# Mutating a minibinder against an NfeD-like domain

The target is an NfeD-like C-terminal domain-containing protein from Actinomycetes.

Target sequence: MAADVIGKYARVTAAIKPGHLGEVVIEVRAGTERFLARAADSEAVIPKHAQVLVVGSLGGRTVEVVTV

Starting binder sequence: DEEDEAADAGLPPAQRRRRRKVRAAIRIIRRMLRRQRRRGGLDEEQKGNVRQELFKLYRKARDNPRARRRIQELFREVHRQ

Predicted starting complex, target first:
Amino acid sequence: MAADVIGKYARVTAAIKPGHLGEVVIEVRAGTERFLARAADSEAVIPKHAQVLVVGSLGGRTVEVVTV
Amino acid sequence: DEEDEAADAGLPPAQRRRRRKVRAAIRIIRRMLRRQRRRGGLDEEQKGNVRQELFKLYRKARDNPRARRRIQELFREVHRQ
């Protein structure tokens, strides 16, 4: 599996909404990588530019995040 | 949790919202730590990030001993990773 990103900070680059994946960027060993993202709280809305903590990986370059 | 929601009865709406958010964050981090224990744990950078977020939650929970005890348990779990 690509580098383990759980426990890393990430920045929201496309807003996360209930029922809609957003996007985050995460600094990894080779630079910055983009991941699809949903909030671990399924009702949360997380705006673009927010900092988040990665708390899960769903596979397919999709992560779960929480606001910080 | 129904017991936590009952304990919040009578609190101002903003304080109730803050408590709910803190509890949700605690639950999410606990679940993440349990999963990572099965997957070899966290490295030192990842532990540092989680500790930083736990410190922020601890400050937000200064008037909530139940939440603080739960957060202290999470600090111990991070140490064990």

All structures and binding changes described here are computed predictions rather than measurements.

## 1. What does arginine do at position 15?

Q15→R comes out behind the starting design in the prediction. Q15, in the binder's second helix, has no consistent contact with the target, yet the arginine variant cannot be placed on the target with confidence. The contacts do not explain why. The starting design remains the template, the best design so far and the one the next mutation is made in.

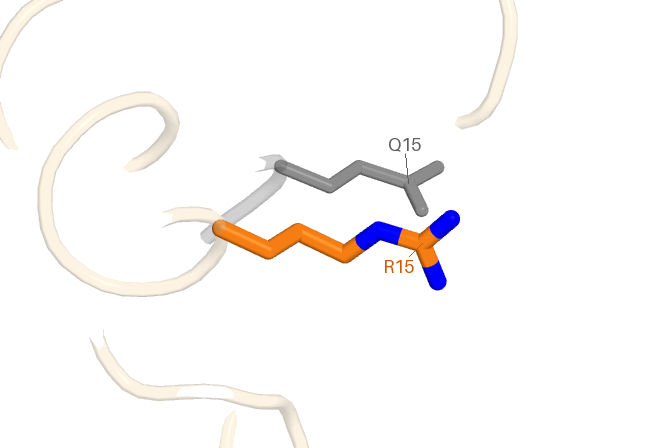
Q15→R, with the old side chain in gray and the new one in orange; target residues, blue in these close-ups, are too distant to appear. Dashes in these pictures mark polar contacts in a single prediction; the description keeps to bonds found in a majority of the models.

## 2. Can isoleucine replace N49?

N49→I falls behind the template in the prediction. From helix 3, N49 hydrogen-bonds to the backbone of the target's G7 and rests against its Y9. The variant has no reliable pose, plausibly because isoleucine's hydrocarbon side chain cannot supply that hydrogen bond.

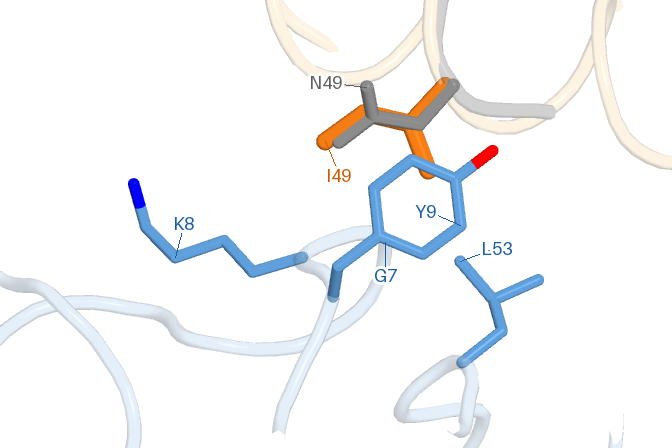
N49→I laid onto the template's pose, beside target residues G7, K8, Y9 and L53.

## 3. How does tyrosine fare at position 28?

The prediction puts I28→Y behind. I28, in helix 2, sits against a hydrophobic patch formed by the target's A40, V55 and V66. With tyrosine, the binder's placement becomes uncertain. A large ring with a polar tip may be a poor fit among these small nonpolar side chains.

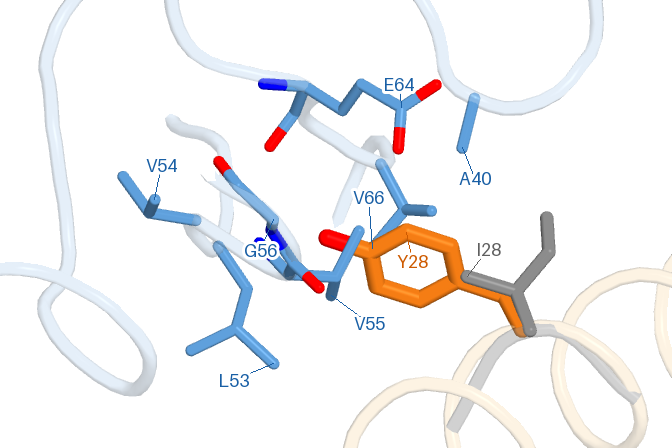
I28→Y laid onto the template's pose, with target residues including A40, V55 and V66.

## 4. And tyrosine at position 49?

N49→Y also trails in the prediction, and no dependable pose emerges. Tyrosine could in principle stack on the target's Y9, but its hydroxyl lies much farther out than asparagine's amide. Together with the isoleucine result, this suggests that bonding to the target's G7 backbone calls for a short polar side chain.

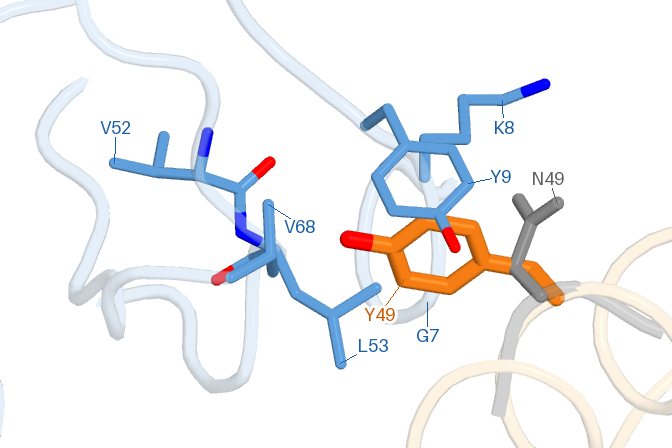
N49→Y laid onto the template's pose, with target residues including G7, K8 and Y9.

## 5. What if Q46 is one carbon shorter?

Q46→N comes out far ahead in the prediction and becomes the template. In helix 3, glutamine hydrogen-bonds to the target's backbone at D4 and I6 and lies against G7. Asparagine keeps all of this and adds packing against I6. The binder's loop residue L42 also settles onto I6, while its E45 loses a salt bridge to the target's K8.

The shorter amide may draw this part of the binder closer to the target, at least in this version of the design.

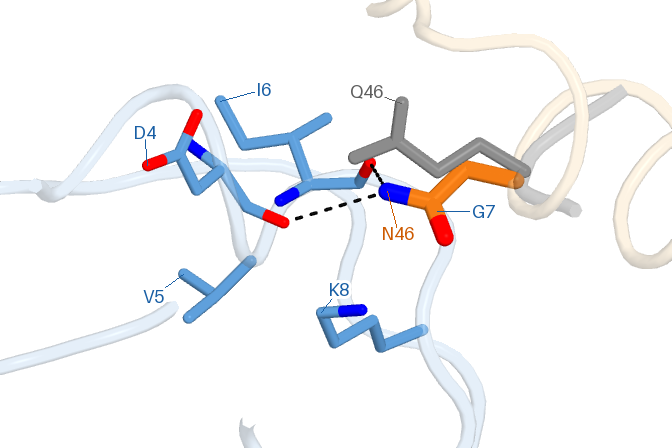
Q46→N beside target residues D4, V5, I6, G7 and K8.

## 6. What happens when methionine replaces E53?

E53→M moves ahead in the prediction and is carried forward with N46. The glutamate, in helix 3, hydrogen-bonds to the target's Y9 and leans on Y9 and V68. Methionine bonds to Y9 through its backbone instead and lies against the target's L53 and V68. An uncharged side chain probably suits these hydrophobic neighbors better than a carboxylate, which is costly to remove from water.

Other contacts shift too. The binder's R35 gains a hydrogen bond to the target's V55 backbone, and its V50 and Q52 pack against the target's L53 and Y9, respectively. Its L42 and N46 ease off the target's I6, and N46 gives up the bond to D4.

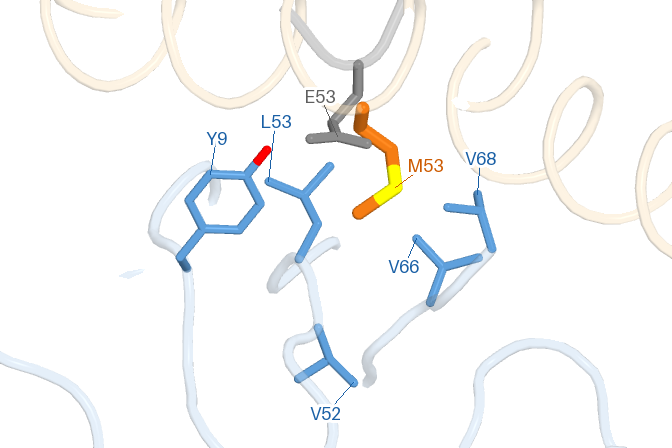
E53→M with target residues Y9, V52, L53, V66 and V68.

## 7. Does position 46 suit an aromatic ring?

N46→Y lands behind the template in the prediction. Asparagine bonds to the target's I6 backbone and touches G7. Tyrosine bonds to the D4 backbone instead and spreads across I6, G7 and K8, while the binder's M53 loses its backbone hydrogen bond to the target's Y9. The ring may gain its broader local contact at the cost of the fit farther along the helix.

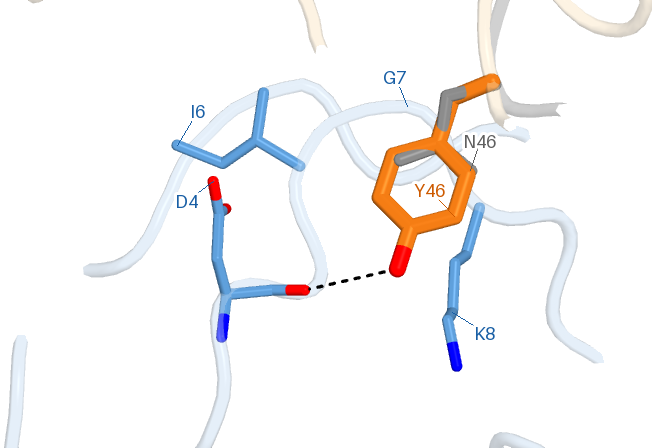
N46→Y with target residues D4, I6, G7 and K8.

## 8. Can leucine stand in for I28?

I28→L comes out far behind in the prediction. The template's isoleucine contacts the target's A40, D41, V55 and V66, whereas the leucine variant finds no convincing placement. The two residues are equal in size and both hydrophobic, so the likely difference is shape: isoleucine branches one carbon closer to the backbone.

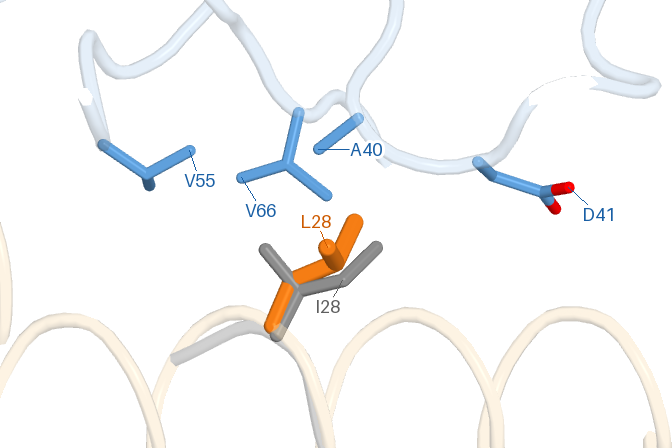
I28→L laid onto the template's pose, with target residues A40, D41, V55 and V66.

## 9. What about valine at position 28?

The prediction leaves I28→V far behind as well. Valine branches like isoleucine but has one carbon fewer. It still meets the target's A40 and V55 but no longer reaches D41 or V66, and the binder's R35 loses its bond to the V55 backbone. Reach appears to matter along with branching.

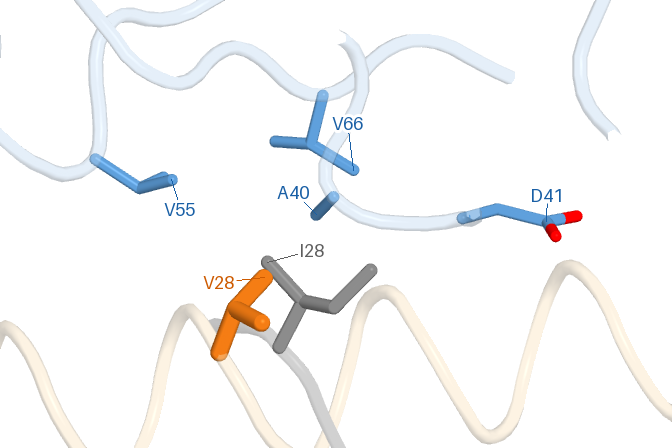
I28→V with target residues A40, D41, V55 and V66.

## 10. How does phenylalanine do at position 36?

Q36→F drops far behind the template in the prediction. Q36, in helix 2, rests on the target's I6. Although phenylalanine seems a natural partner for isoleucine, the variant's pose is unreliable. The rigid ring may not fit where a slender, flexible glutamine does.

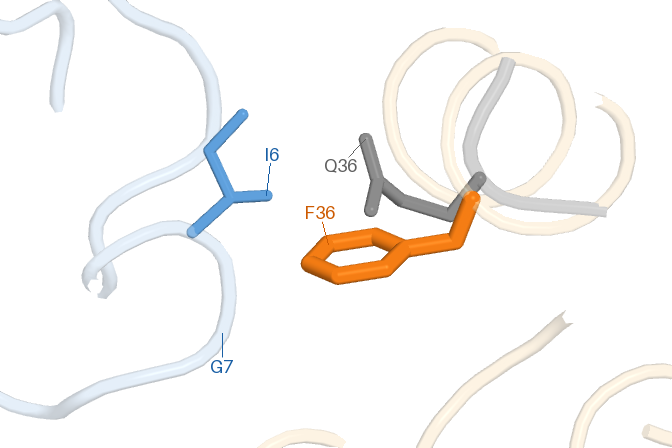
Q36→F laid onto the template's pose, beside target residues I6 and G7.

## 11. And phenylalanine at position 53?

M53→F comes out ahead in the prediction, so the template now carries N46 and F53. Phenylalanine keeps methionine's backbone hydrogen bond to the target's Y9 and its packing against L53 and V68, and extends to V66 and T67. The binder's V50 loses contact with the target's L53, and its Q52 loses a hydrogen bond to Y9. A broad, flat ring seems to cover this largely hydrophobic surface well enough to outweigh those losses.

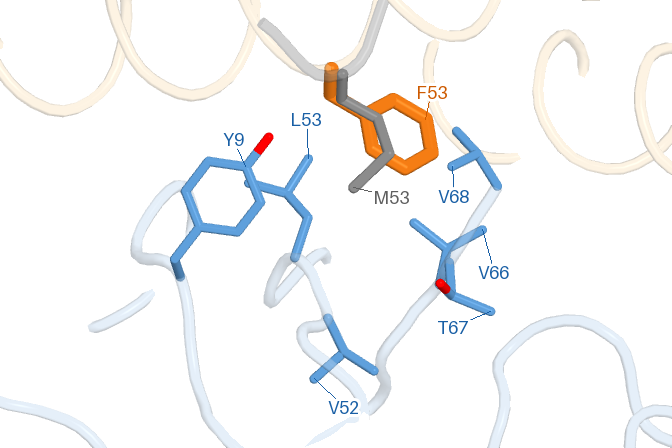
M53→F with target residues Y9, V52, L53, V66, T67 and V68.

## 12. How does tyrosine at position 28 fare alongside F53?

On this template, I28→Y finishes far behind in the prediction. Isoleucine's contacts with the target's A40, D41, V55 and V66 give way to an uncertain pose, much as in trial 3. The mutations in helix 3 apparently do nothing to accommodate a ring here.

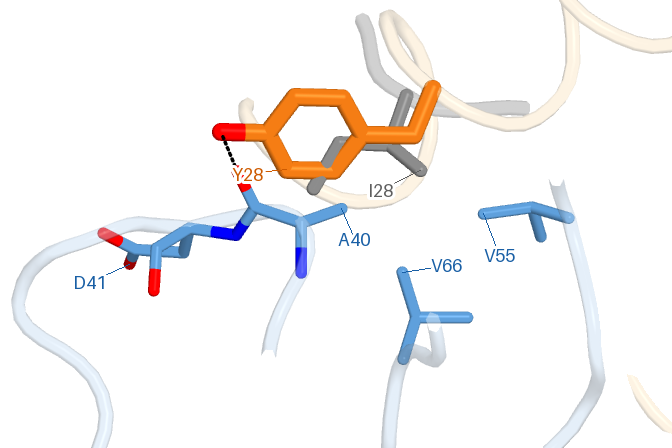
I28→Y with target residues A40, D41, V55 and V66.

## 13. And leucine at position 28 alongside F53?

I28→L again ends up far behind in the prediction, this time with a pose to inspect. Leucine holds on to the target's A40 and V66 but misses D41 and V55. In the binder's helix 3, F53 loses its backbone bond to the target's Y9 and its contact with T67, and K60 comes off the target's V68.

New polar contacts, a salt bridge from binder R31 to target E64 and a hydrogen bond from binder Q52 to target Y9, do not compensate. The shape at position 28 may govern how both helices sit.

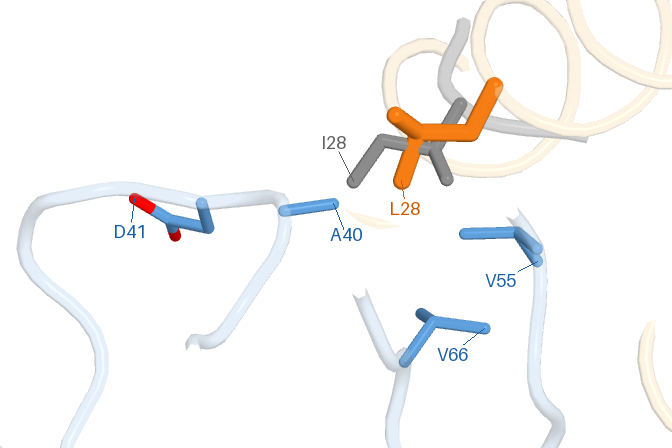
I28→L with target residues A40, D41, V55 and V66.

## 14. Does it matter which positive residue sits at position 31?

R31→K comes out about level in the prediction, and the template keeps arginine. R31, in helix 2, only grazes the target's A40, and lysine makes no lasting contact. With the charge preserved, there is probably little to lose or gain.

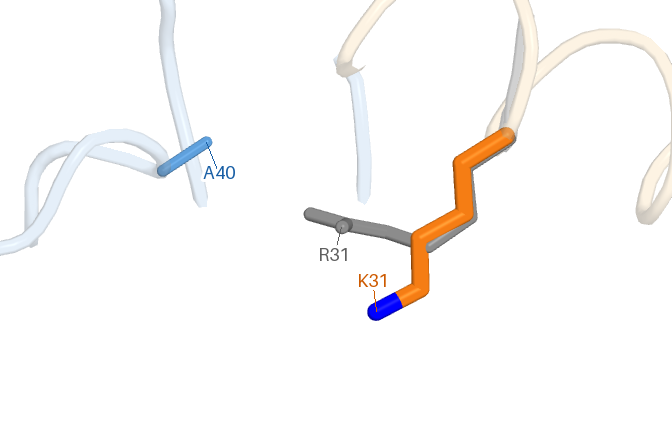
R31→K beside target residue A40.

## 15. What if L42 is trimmed to alanine?

L42→A falls far behind in the prediction. This loop leucine merely brushes the target's I6, and alanine has no stable contact, which hardly accounts for so large an effect.

There are also changes farther away. The binder's F53 loses its backbone bond to the target's Y9 and its packing with T67, and its K60 leaves the target's V68. Meanwhile, its N46 and Q52 gain hydrogen bonds to the target's D4 backbone and Y9, respectively. Leucine may help support the loop that positions helix 3.

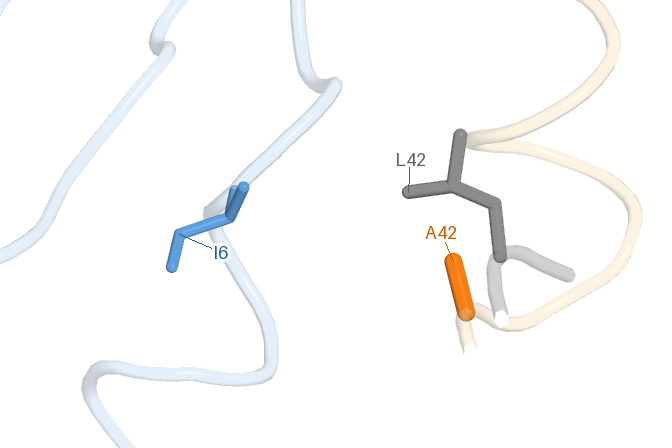
L42→A beside target residue I6.

## 16. What happens if position 46 returns to glutamine?

N46→Q roughly ties with the template in the prediction, so asparagine stays. Both amides hydrogen-bond to the target's I6 backbone and lie against G7, and the binder's A24 picks up a contact with the target's D41. Asparagine's large advantage in trial 5 therefore seems to depend on context: with phenylalanine in place of glutamate at binder position 53, either length serves.

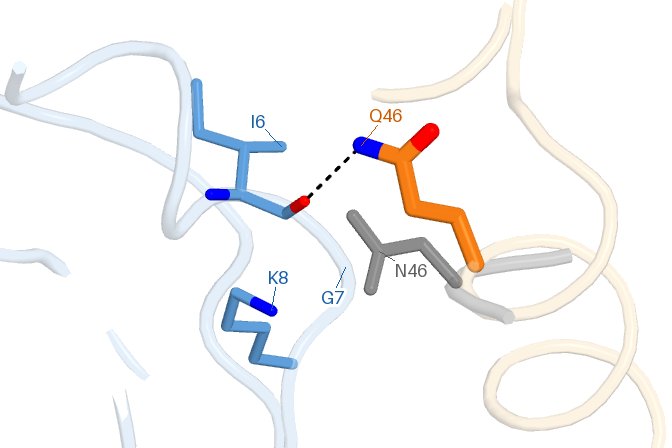
N46→Q with target residues I6, G7 and K8.

## 17. Can a flexible methionine take the place of I28?

The prediction places I28→M far behind. Like leucine, methionine reaches the target's A40 and V66 while losing D41 and V55, though the binder's Q52 regains its hydrogen bond to the target's Y9. Flexibility appears to be no substitute for isoleucine's shape, which spans the whole patch.

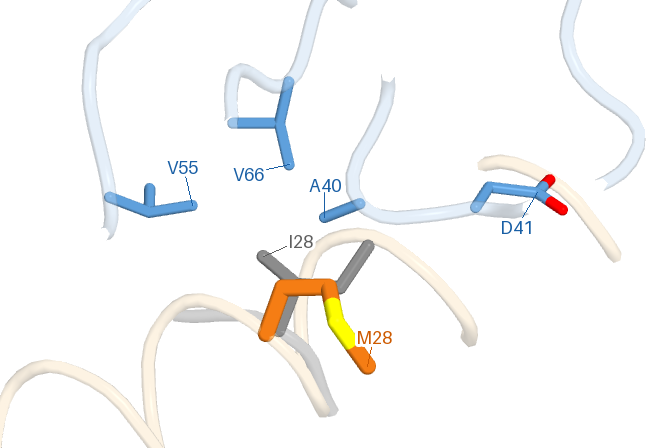
I28→M with target residues A40, D41, V55 and V66.

## 18. What does isoleucine do at position 35?

R35→I leaves the prediction about where it is and is not carried forward. In this template R35, in helix 2, just skims the target's V55, and isoleucine finds no steady partner. Elsewhere, the binder's A24 meets the target's D41 and its R31 forms a salt bridge with the target's E64. Position 35 seems to contribute little here.

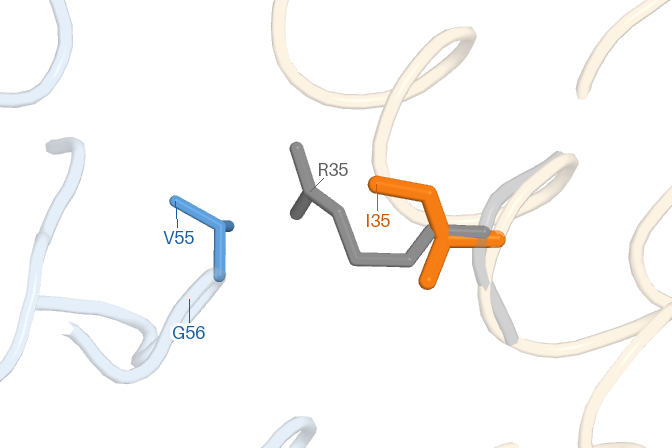
R35→I beside target residues V55 and G56.

## 19. How does methionine compare with Q52?

Q52→M runs about even with the template in the prediction, and glutamine stays. Either side chain makes only glancing contact with the target's Y9 from helix 3. The binder's K60 gains a hydrogen bond to the target's V68 backbone, with no evident benefit.

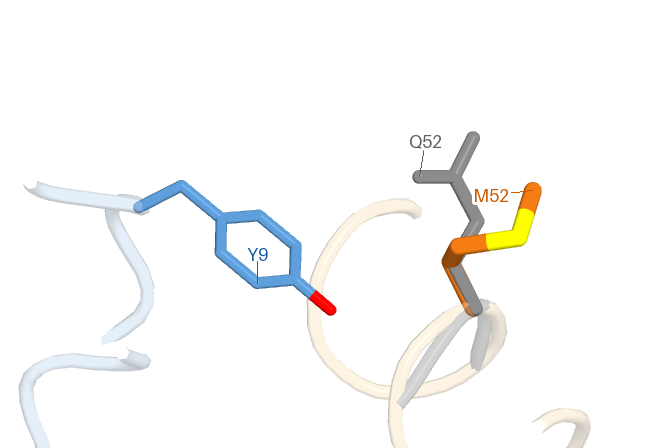
Q52→M beside target residue Y9.

## What does this target want from a binder?

The best design overall carries Q46→N and E53→F, the latter reached by way of methionine. It comes out far ahead of the starting design in the prediction, with a confidently modelled interface.

Final binder sequence: DEEDEAADAGLPPAQRRRRRKVRAAIRIIRRMLRRQRRRGGLDEENKGNVRQFLFKLYRKARDNPRARRRIQELFREVHRQ

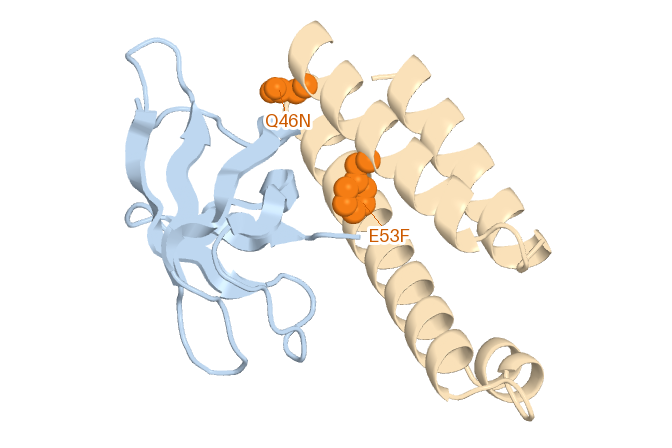
The final complex, with the target in pale blue, the binder in pale orange and the side chains that differ from the start as orange spheres.

The predictions favor a binder that covers the hydrophobic surface of the target's strands with closely fitting side chains. In helix 2, that means isoleucine at position 28, spanning the target's A40, D41, V55 and V66. Nearby, the binder's M32 lies on the target's I6 and V55, and its Q36 on I6. In helix 3, position 53 does best with a large hydrophobic residue over the target's L53, V66, T67 and V68: phenylalanine leads methionine, which leads glutamate. The binder's K56, L57 and K60 also gather around V68, though they, like M32, are untested by mutation.

Along the target's backbone at I6 and G7, the predictions favor amides that can form hydrogen bonds: asparagine at binder position 49, which also contacts the target's Y9, and asparagine at 46, where glutamine does about as well once F53 is present. The lightly engaged positions 31, 35 and 52 each tolerate the one mutation tried.

The predictions argue against replacing I28, even with a close relative, against isoleucine at 49, and against the aromatic rings tried at 36, 46 and 49. They also favor keeping the binder's L42 and Q15, a reminder that a residue with little or no target contact is not necessarily free to change.